# Recognition of a bacterial PAS domain by a nanobody

The target, a bacterial PAS domain-containing protein, had the sequence: MNPALPSDFHSILLNSLKDAFVFVDTEHIIQYMNSAAVLRYKDGASLIGKSIFSCHNSTSKDMMIEIFDKMKSGLEEEIITDNKKHRIYMRAVRDQNGTLLGYYERFEPPVNR

The starting design, a 125-residue nanobody, had the sequence: EVQLVESGGGLVQPGGSLRLSCAASGFTISSYGMAWFRQAPGKEREGVSGILILLGSTYYADSVKGRFTISSDNAKNTVYLQMNSLRPEDTAVYYCARASGFTLGGLKPSKYAYWGKGTLVTVSS

Modelled complex:
């Protein structure tokens, strides 16, 4: 039996990440943002509890809905955006029994050079 | 088979307290939105409180905030509603419900896939 880390330590680890990290539930509601994610948006903390689609245009929304439908069928990860400004991944979050809990968006610096 | 069994309802005087229990089987409560709803006679079913256990997130309707507390015992796969400072307007059948997924769904009944039979709470004035 491996002891679990305390829950506040998991938050410390996530807030130590340079990259923005946003967890979104199965109704597309933002439920968690690490410190880097909060800093990316004006009034970023106020986004918790709101739809992730308020942060995306209609084209991105349609793509994310399609990806999420594929996650219901087992898809684990898809790149949403890969341009000169940033790379954004959408990755399924599942419990230990494989139940889909939602997904996260992870923001990476662009791949240059 | 998903089942939700409420208990703990009864008759109580105004200002009294009750603790409702919702014993769940057929699924793990931590991986779904869990909520309490209530329905008074002649009224529509309304959300009372909800919990996303893995996130530690709780929600309360304004009418019960500060008086009611939702909690869980994951080892017993059971959700609780501690109701304090009860008022006659809290009289209703209280239902335990599981959301369709890991979400609270704005505590809208249409977002909840499984329901218990309910337990009656009567607060006599």
């Amino acid at each position: 039996m491996n002891p679990a880390l305390p829950s506040d330590f998991h938050s410390i680890l996530l807030n130590s990440l340079k990259d923005a990290f946003v967890f979104v539930d199965t109704e597309h509601i933002i439920q968690y943002m690490n410190s880097a994610a909060v800093l990316r948006y004006k009034d970023g903390a106020s986004l918790i509890g709101k739809s992730i689609f308020s942060c995306h245009n209609s084209t991105s929304k349609d793509m994310m809905i399609e990806i999420f439908d594929k996650m219901k069928s087992g898809l684990e990860e898809e790149i949403i955006t890969d341009n000169k400004k940033h790379r954004i991944y959408m990755r399924a979050v599942r419990d230990q029994n494989g139940t889909l809990l939602g997904y996260y968006e992870r923001f990476e610096p662009p791949v240059n050079r | 088979e998903v089942q939700l069994v409420e208990s703990g309802g009864g008759l109580v005087q105004p200002g009294g307290s009750l603790r409702l229990s919702c014993a769940a089987s057929g699924f793990t409560i931590s991986s779904y939105g869990m909520a309490w709803f209530r329905q008074a006679p002649g009224k529509e079913r309304e959300g009372v409180s909800g919990i996303l256990i893995l996130l530690g997130s709780t929600y309360y309707a304004d009418s019960v905030k500060g008086r009611f507390t939702i909690s869980s015992d994951n080892a017993k796969n059971t959700v609780y509603l501690q109701m304090n400072s009860l008022r006659p307007e809290d009289t209703a059948v209280y239902y335990c419900a599981r959301a369709s997924g890991f979400t609270l769904g704005g505590l809208k009944p249409s977002k909840y896939a499984y329901w218990g039979k309910g337990t009656l709470v009567t607060v006599s004035s």

The target site comprised Phe23, Asp25, Gln31 and Leu101 in strands, together with Thr26, Glu27, Asp95, Thr99 and Leu100 in loops. Numbering is sequential along each chain and follows no antibody convention. All structures and binding outcomes described here came from prediction, not measurement.

In the starting design, CDR1 Ser31 hydrogen-bonded to target Asp95, and CDR2 Leu55 rested against target Phe23 and Gln31. In CDR3, Phe102 lay against target Phe23 and Leu101 and made a backbone hydrogen bond to Thr26. Binder Thr103 hydrogen-bonded to target Asp25 and touched both it and Glu27, while binder Lys111 formed a salt bridge with Glu27. Each edit was made on the current lead, initially this design, and compared with it.

## Round 1: Ser31Thr

Ser31Thr in CDR1 came out behind in the prediction. Serine had hydrogen-bonded to target Asp95, whereas threonine only rested against Asp95 and Leu101. The added methyl group may have turned the hydroxyl away from its partner. The starting design remained the current lead.

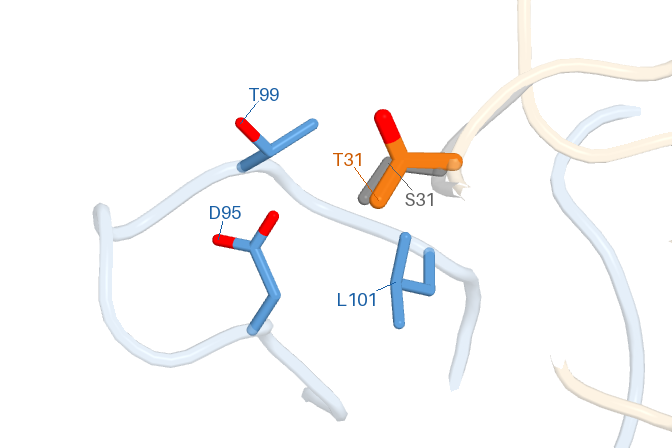
Ser31Thr beside target Asp95, Thr99 and Leu101, with the old side chain gray, the new one orange and target residues blue. Throughout, dashed lines are the polar contacts of just the one model drawn; some don't hold up in repeat predictions, and the text doesn't count them.

## Round 2: Lys111Val

Lys111Val in CDR3 was computed to be favorable. Valine gave up the salt bridge to target Glu27 but still lay against that residue. An exposed ion pair often contributes little once desolvation and the ordering of a flexible lysine are paid for, which may explain the result. This variant became the current lead.

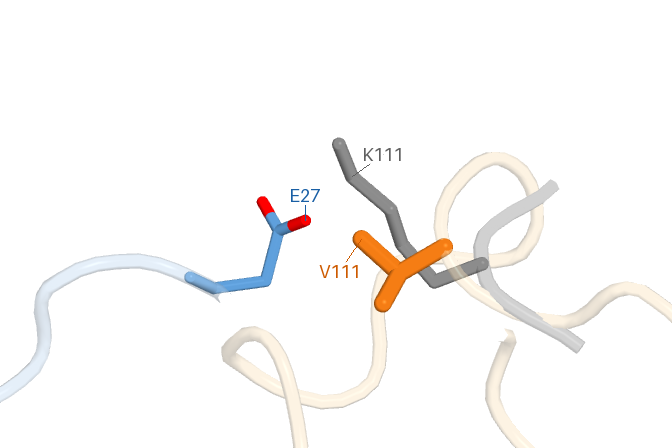
Lys111Val beside target Glu27.

## Round 3: Leu52Ala

Leu52Ala in CDR2 was strongly disfavored by the calculation. Leucine had only grazed target Gln31, yet the alanine variant could not be placed reliably on the target. So slight a contact did not explain the loss; leucine may have supported the binder's own loops.

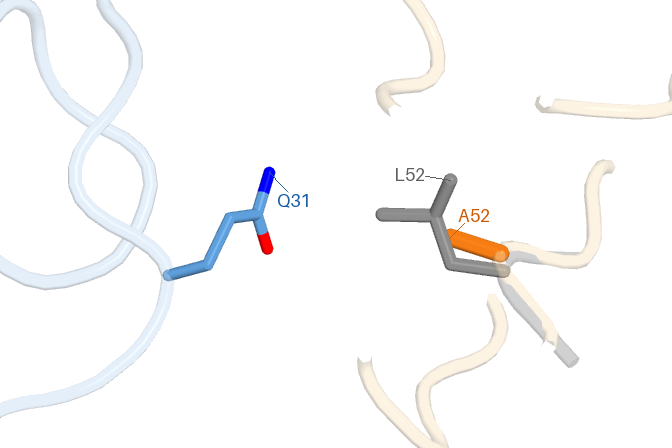
Leu52Ala near target Gln31, with the variant laid onto the earlier design's pose.

## Round 4: Thr103Val

The CDR3 edit Thr103Val was predicted to be highly deleterious. Threonine had hydrogen-bonded to target Asp25 while touching Asp25 and Glu27; with valine, the binding mode became uncertain. Valine has nearly the same shape but no hydroxyl, which pointed to the hydrogen bond as the important feature.

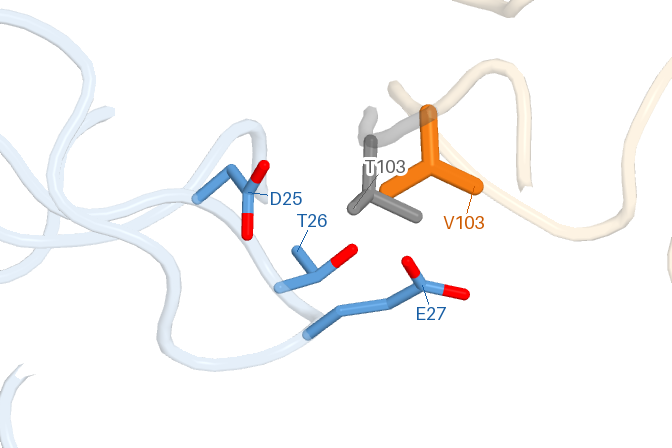
Thr103Val beside target Asp25, Thr26 and Glu27.

## Round 5: Leu104Tyr

With Leu104Tyr in CDR3, the design was far inferior by the score. Leucine had made only marginal contact with target Asp25, and the tyrosine variant yielded no dependable complex. That contact offered little explanation, though a rigid ring might have disturbed the neighboring binder residues Phe102 and Thr103.

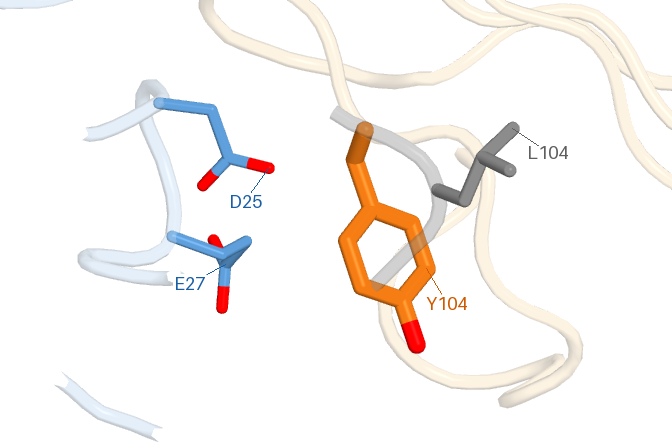
Leu104Tyr near target Asp25 and Glu27, with the variant superimposed on the earlier design's pose.

## Round 6: Phe102Val

Phe102Val in CDR3 came out far behind in the prediction. Phenylalanine had lain against target Phe23 and Leu101, with its backbone hydrogen-bonded to Thr26. The valine variant had no well-defined orientation on the target. Although hydrophobic, valine was probably too short to cover the same nonpolar patch.

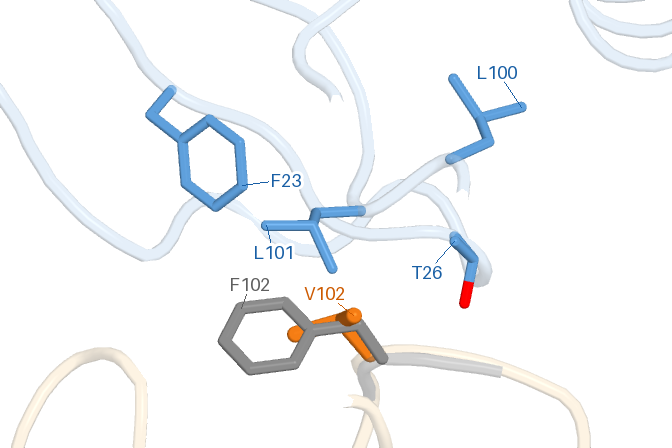
Phe102Val near target Phe23, Thr26, Leu100 and Leu101, with the variant laid onto the earlier design's pose.

## Round 7: Leu52Arg

The calculation strongly disfavored Leu52Arg in CDR2. Leucine's light touch on target Gln31 gave way to an unresolved binding mode. A long, charged side chain thus served no better than alanine, suggesting that this position needed a particular nonpolar shape.

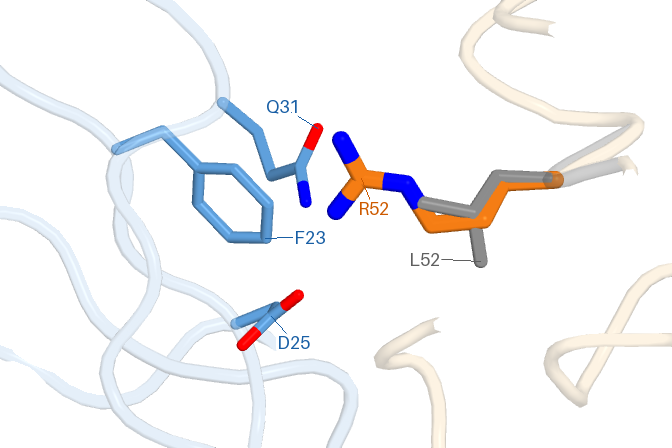
Leu52Arg near target Phe23, Asp25 and Gln31, with the variant overlaid on the earlier design's pose.

## Round 8: Tyr32Lys

Tyr32Lys in CDR1 was computed to be unfavorable. In the current lead, tyrosine rested on target Thr99, whereas lysine made no consistent contact with the target. The broad ring presumably offered a surface that a slender, mobile chain could not.

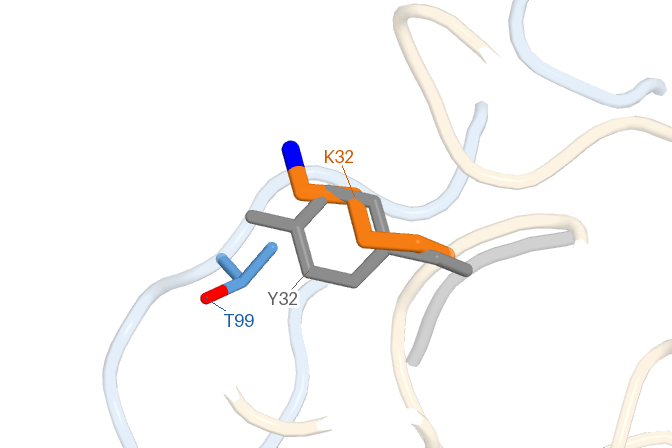
Tyr32Lys near target Thr99.

## Round 9: Ser31Tyr

Ser31Tyr left the design far inferior by the score. Serine's hydrogen bond to target Asp95 was exchanged for a complex that could not be modelled with confidence. Tyrosine also carries a hydroxyl, but at the end of a large ring, probably too far out to serve the same role.

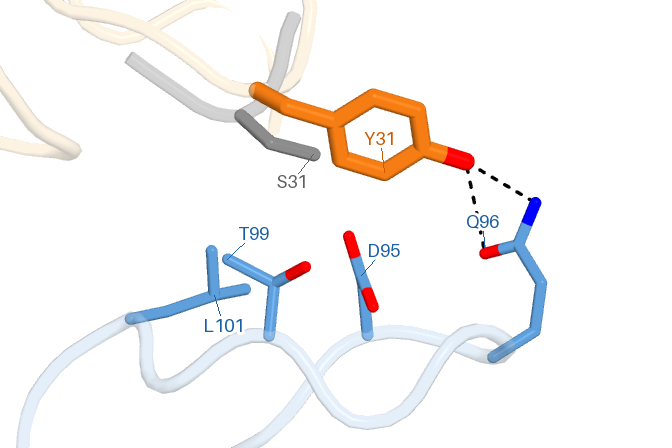
Ser31Tyr near target Asp95, Gln96, Thr99 and Leu101.

## Round 10: Thr103Asp

Thr103Asp was computed to be very unfavorable. Threonine had sat against target Asp25 and Glu27, hydrogen-bonding to the former, and the aspartate variant found no reliable placement. The edit removed a hydroxyl donor and would have brought a negative charge beside two carboxylates, making repulsion a likely contributor.

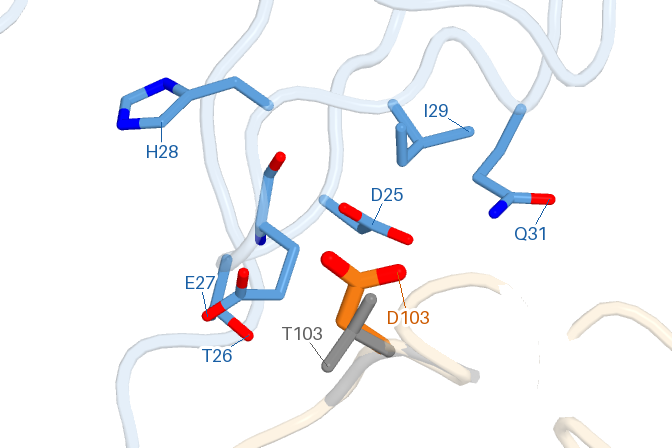
Thr103Asp near target Asp25, Thr26, Glu27, His28, Ile29 and Gln31, with the variant laid onto the earlier design's pose.

## Round 11: Leu104Lys

The calculation disfavored Leu104Lys. Where leucine had brushed target Asp25, lysine brushed target Gln31, and it formed no salt bridge despite the nearby acidic residues. These faint contacts did not account for the outcome. Lysine cost less than tyrosine had, perhaps because a flexible chain was easier to accommodate.

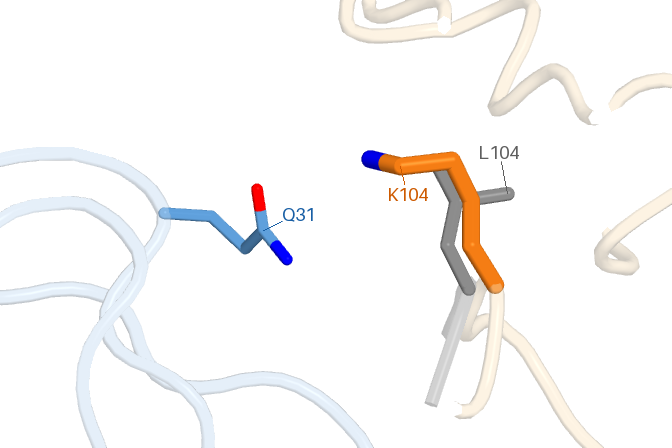
Leu104Lys beside target Gln31.

## Round 12: Tyr32Leu

Tyr32Leu was inferior by the score. Like lysine, leucine failed to maintain tyrosine's contact with target Thr99 and found no stable alternative. Hydrophobicity alone therefore seemed insufficient, and the reach or flat face of the ring probably mattered.

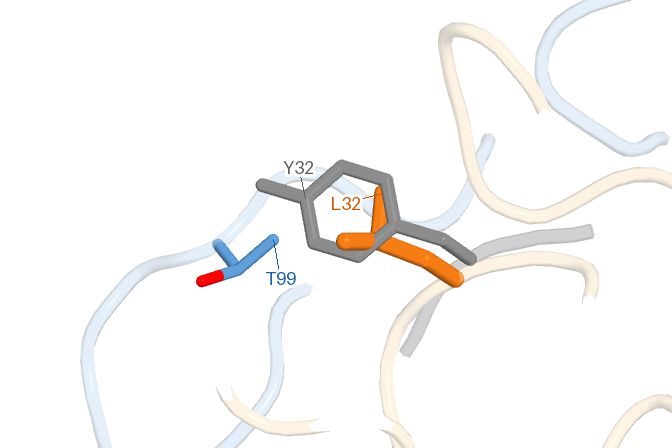
Tyr32Leu near target Thr99.

## Round 13: Ser31Ile

Ser31Ile was predicted to be strongly deleterious. Isoleucine lay against target Thr99 and Leu101, but the hydrogen bond to Asp95 disappeared, as did the contact between binder Leu54 and target Leu101. With all three larger replacements behind serine, the position appeared to suit a small hydrogen-bond donor.

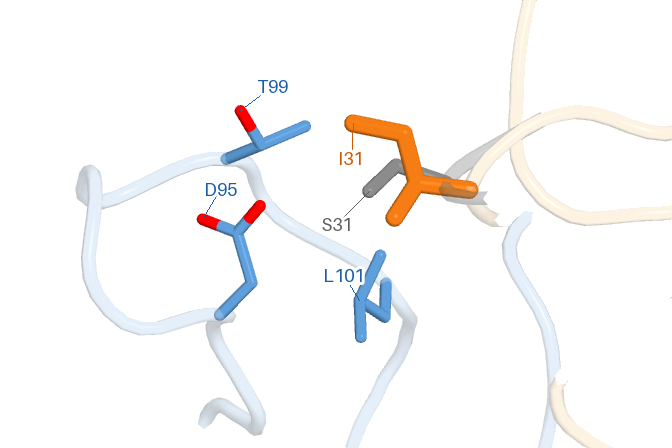
Ser31Ile beside target Asp95, Thr99 and Leu101.

## Round 14: Phe102Gln

Phe102Gln was heavily disfavored by the calculation. Phenylalanine had covered target Phe23 and Leu101 and made backbone hydrogen bonds to Thr26; glutamine left the complex poorly defined. Either replacement could in principle have made those backbone bonds, so the results with valine and glutamine suggested that the ring held this segment in place.

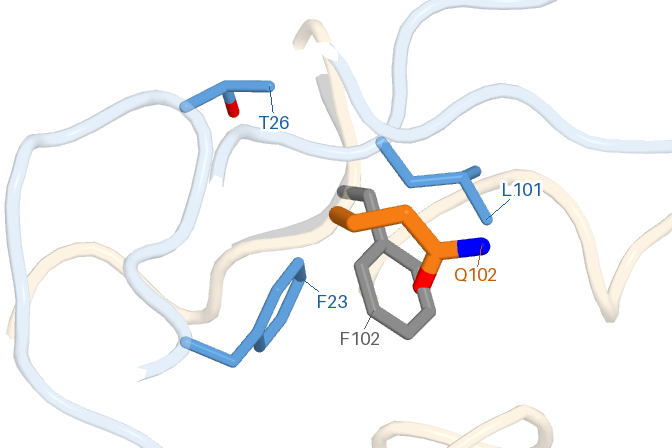
Phe102Gln near target Phe23, Thr26 and Leu101, with the variant superimposed on the earlier design's pose.

## Round 15: Thr103Ser

Thr103Ser came out ahead in the prediction. Serine preserved the hydrogen bond to target Asp25 and the contacts with Asp25 and Glu27, so the contacts alone did not explain the gain. Shedding the methyl group may have let the hydroxyl settle more comfortably. This variant, which retained Val111, became the current lead.

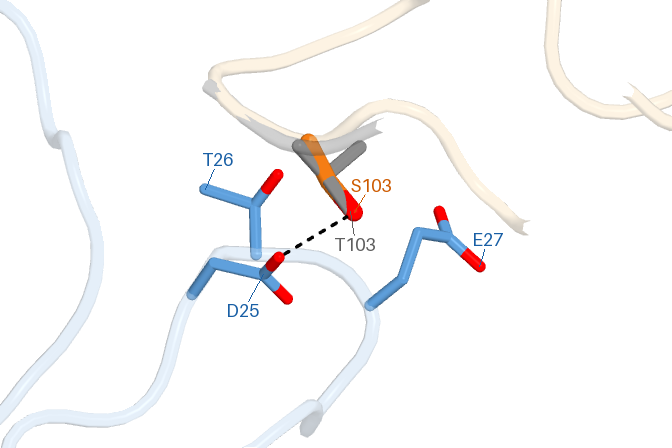
Thr103Ser beside target Asp25, Thr26 and Glu27.

## Round 16: Leu52Trp

Leu52Trp was computed to be highly unfavorable. Leucine had just reached target Gln31, while the tryptophan variant gave no trustworthy arrangement of the two proteins. Added bulk proved no more useful than truncation, consistent with a space shaped closely around leucine.

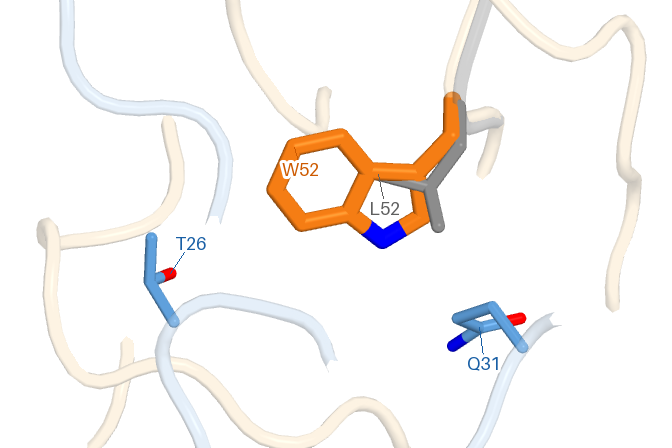
Leu52Trp near target Thr26 and Gln31, with the variant laid onto the earlier design's pose.

## Round 17: Leu52His

The prediction placed Leu52His far behind the current lead. Histidine is nearer leucine in size, but is flat and polar, and it too replaced a glancing contact with target Gln31 with an uncertain binding mode. A structural role for leucine would fit all four substitutions, although the target contacts could not establish one.

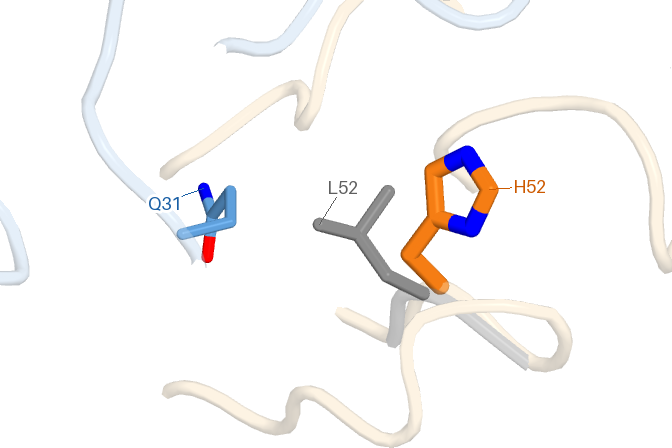
Leu52His near target Gln31, with the variant overlaid on the earlier design's pose.

## Round 18: Ser103Ile

Ser103Ile was far inferior by the score. Serine had hydrogen-bonded to target Asp25 and touched Glu27, whereas the isoleucine variant could not be positioned with confidence. As with valine, a branched hydrocarbon had no donor to offer the carboxylate and may have hindered its access to water.

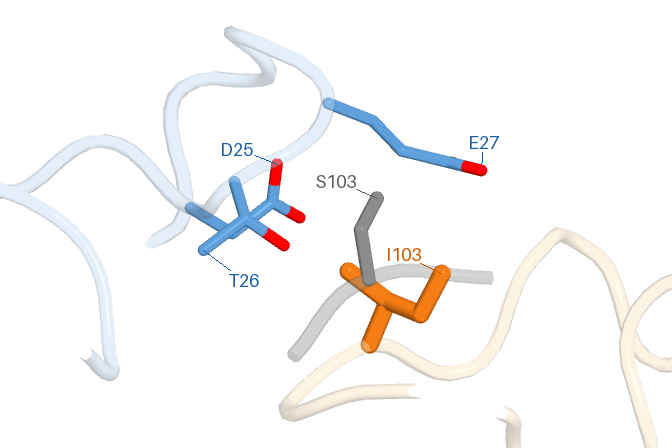
Ser103Ile beside target Asp25, Thr26 and Glu27.

## Round 19: Leu55Asn

Leu55Asn in CDR2 was predicted to be markedly deleterious. Leucine had rested against target Gln31, and asparagine yielded no dependable complex. An amide could in principle pair with glutamine, but the result suggested that leucine's nonpolar surface mattered more here, close to target Phe23.

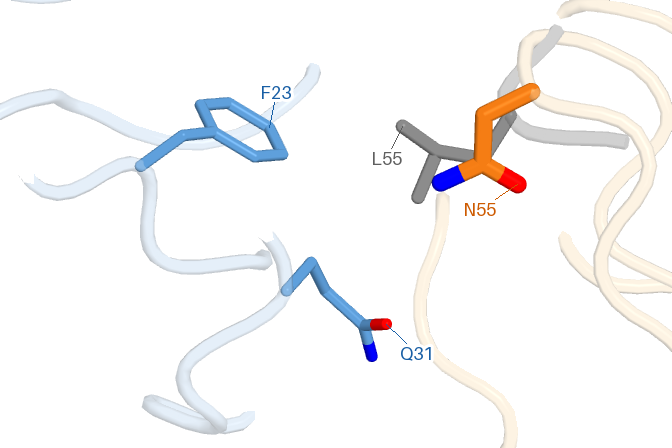
Leu55Asn near target Phe23 and Gln31, with the variant laid onto the earlier design's pose.

## The resulting design

The best design overall was that of round 15, carrying Lys111Val and Thr103Ser. It came out far ahead of the starting design in the prediction, and its interface was modelled with moderate confidence.

Its sequence was: EVQLVESGGGLVQPGGSLRLSCAASGFTISSYGMAWFRQAPGKEREGVSGILILLGSTYYADSVKGRFTISSDNAKNTVYLQMNSLRPEDTAVYYCARASGFSLGGLKPSVYAYWGKGTLVTVSS

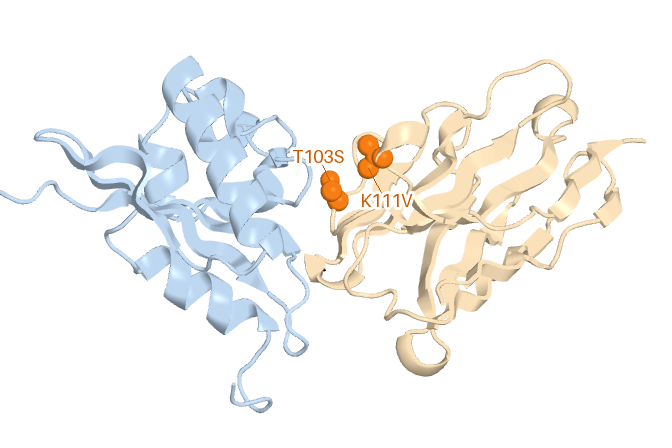
The whole final complex, with the target pale blue, the binder pale orange and the side chains that differ from the start as orange spheres.

## What the target wants from a binder

The predictions favored an aromatic anchor accompanied by small hydroxyl groups. Binder Phe102 covered target Phe23 and Leu101 while its backbone bonded to Thr26. Binder Ser31 and Ser103 hydrogen-bonded to target Asp95 and Asp25, respectively, and serine was preferred even to threonine at both positions.

Around these, the calculations favored binder Tyr32 against target Thr99, Leu55 against target Gln31, and valine over lysine at binder position 111, beside target Glu27. Binder Leu54 touched target Leu101 but was never varied. Leucine was also preferred at binder positions 52 and 104, despite its scant contact with the target.

The changes to avoid, by these predictions, were enlarging binder residue 31, placing a nonpolar or acidic side chain at 103, removing the rings at 32 and 102, and making 55 polar. The target's acidic residues did not guarantee a benefit from positive charge: lysine or arginine was disfavored at every binder position where it was compared.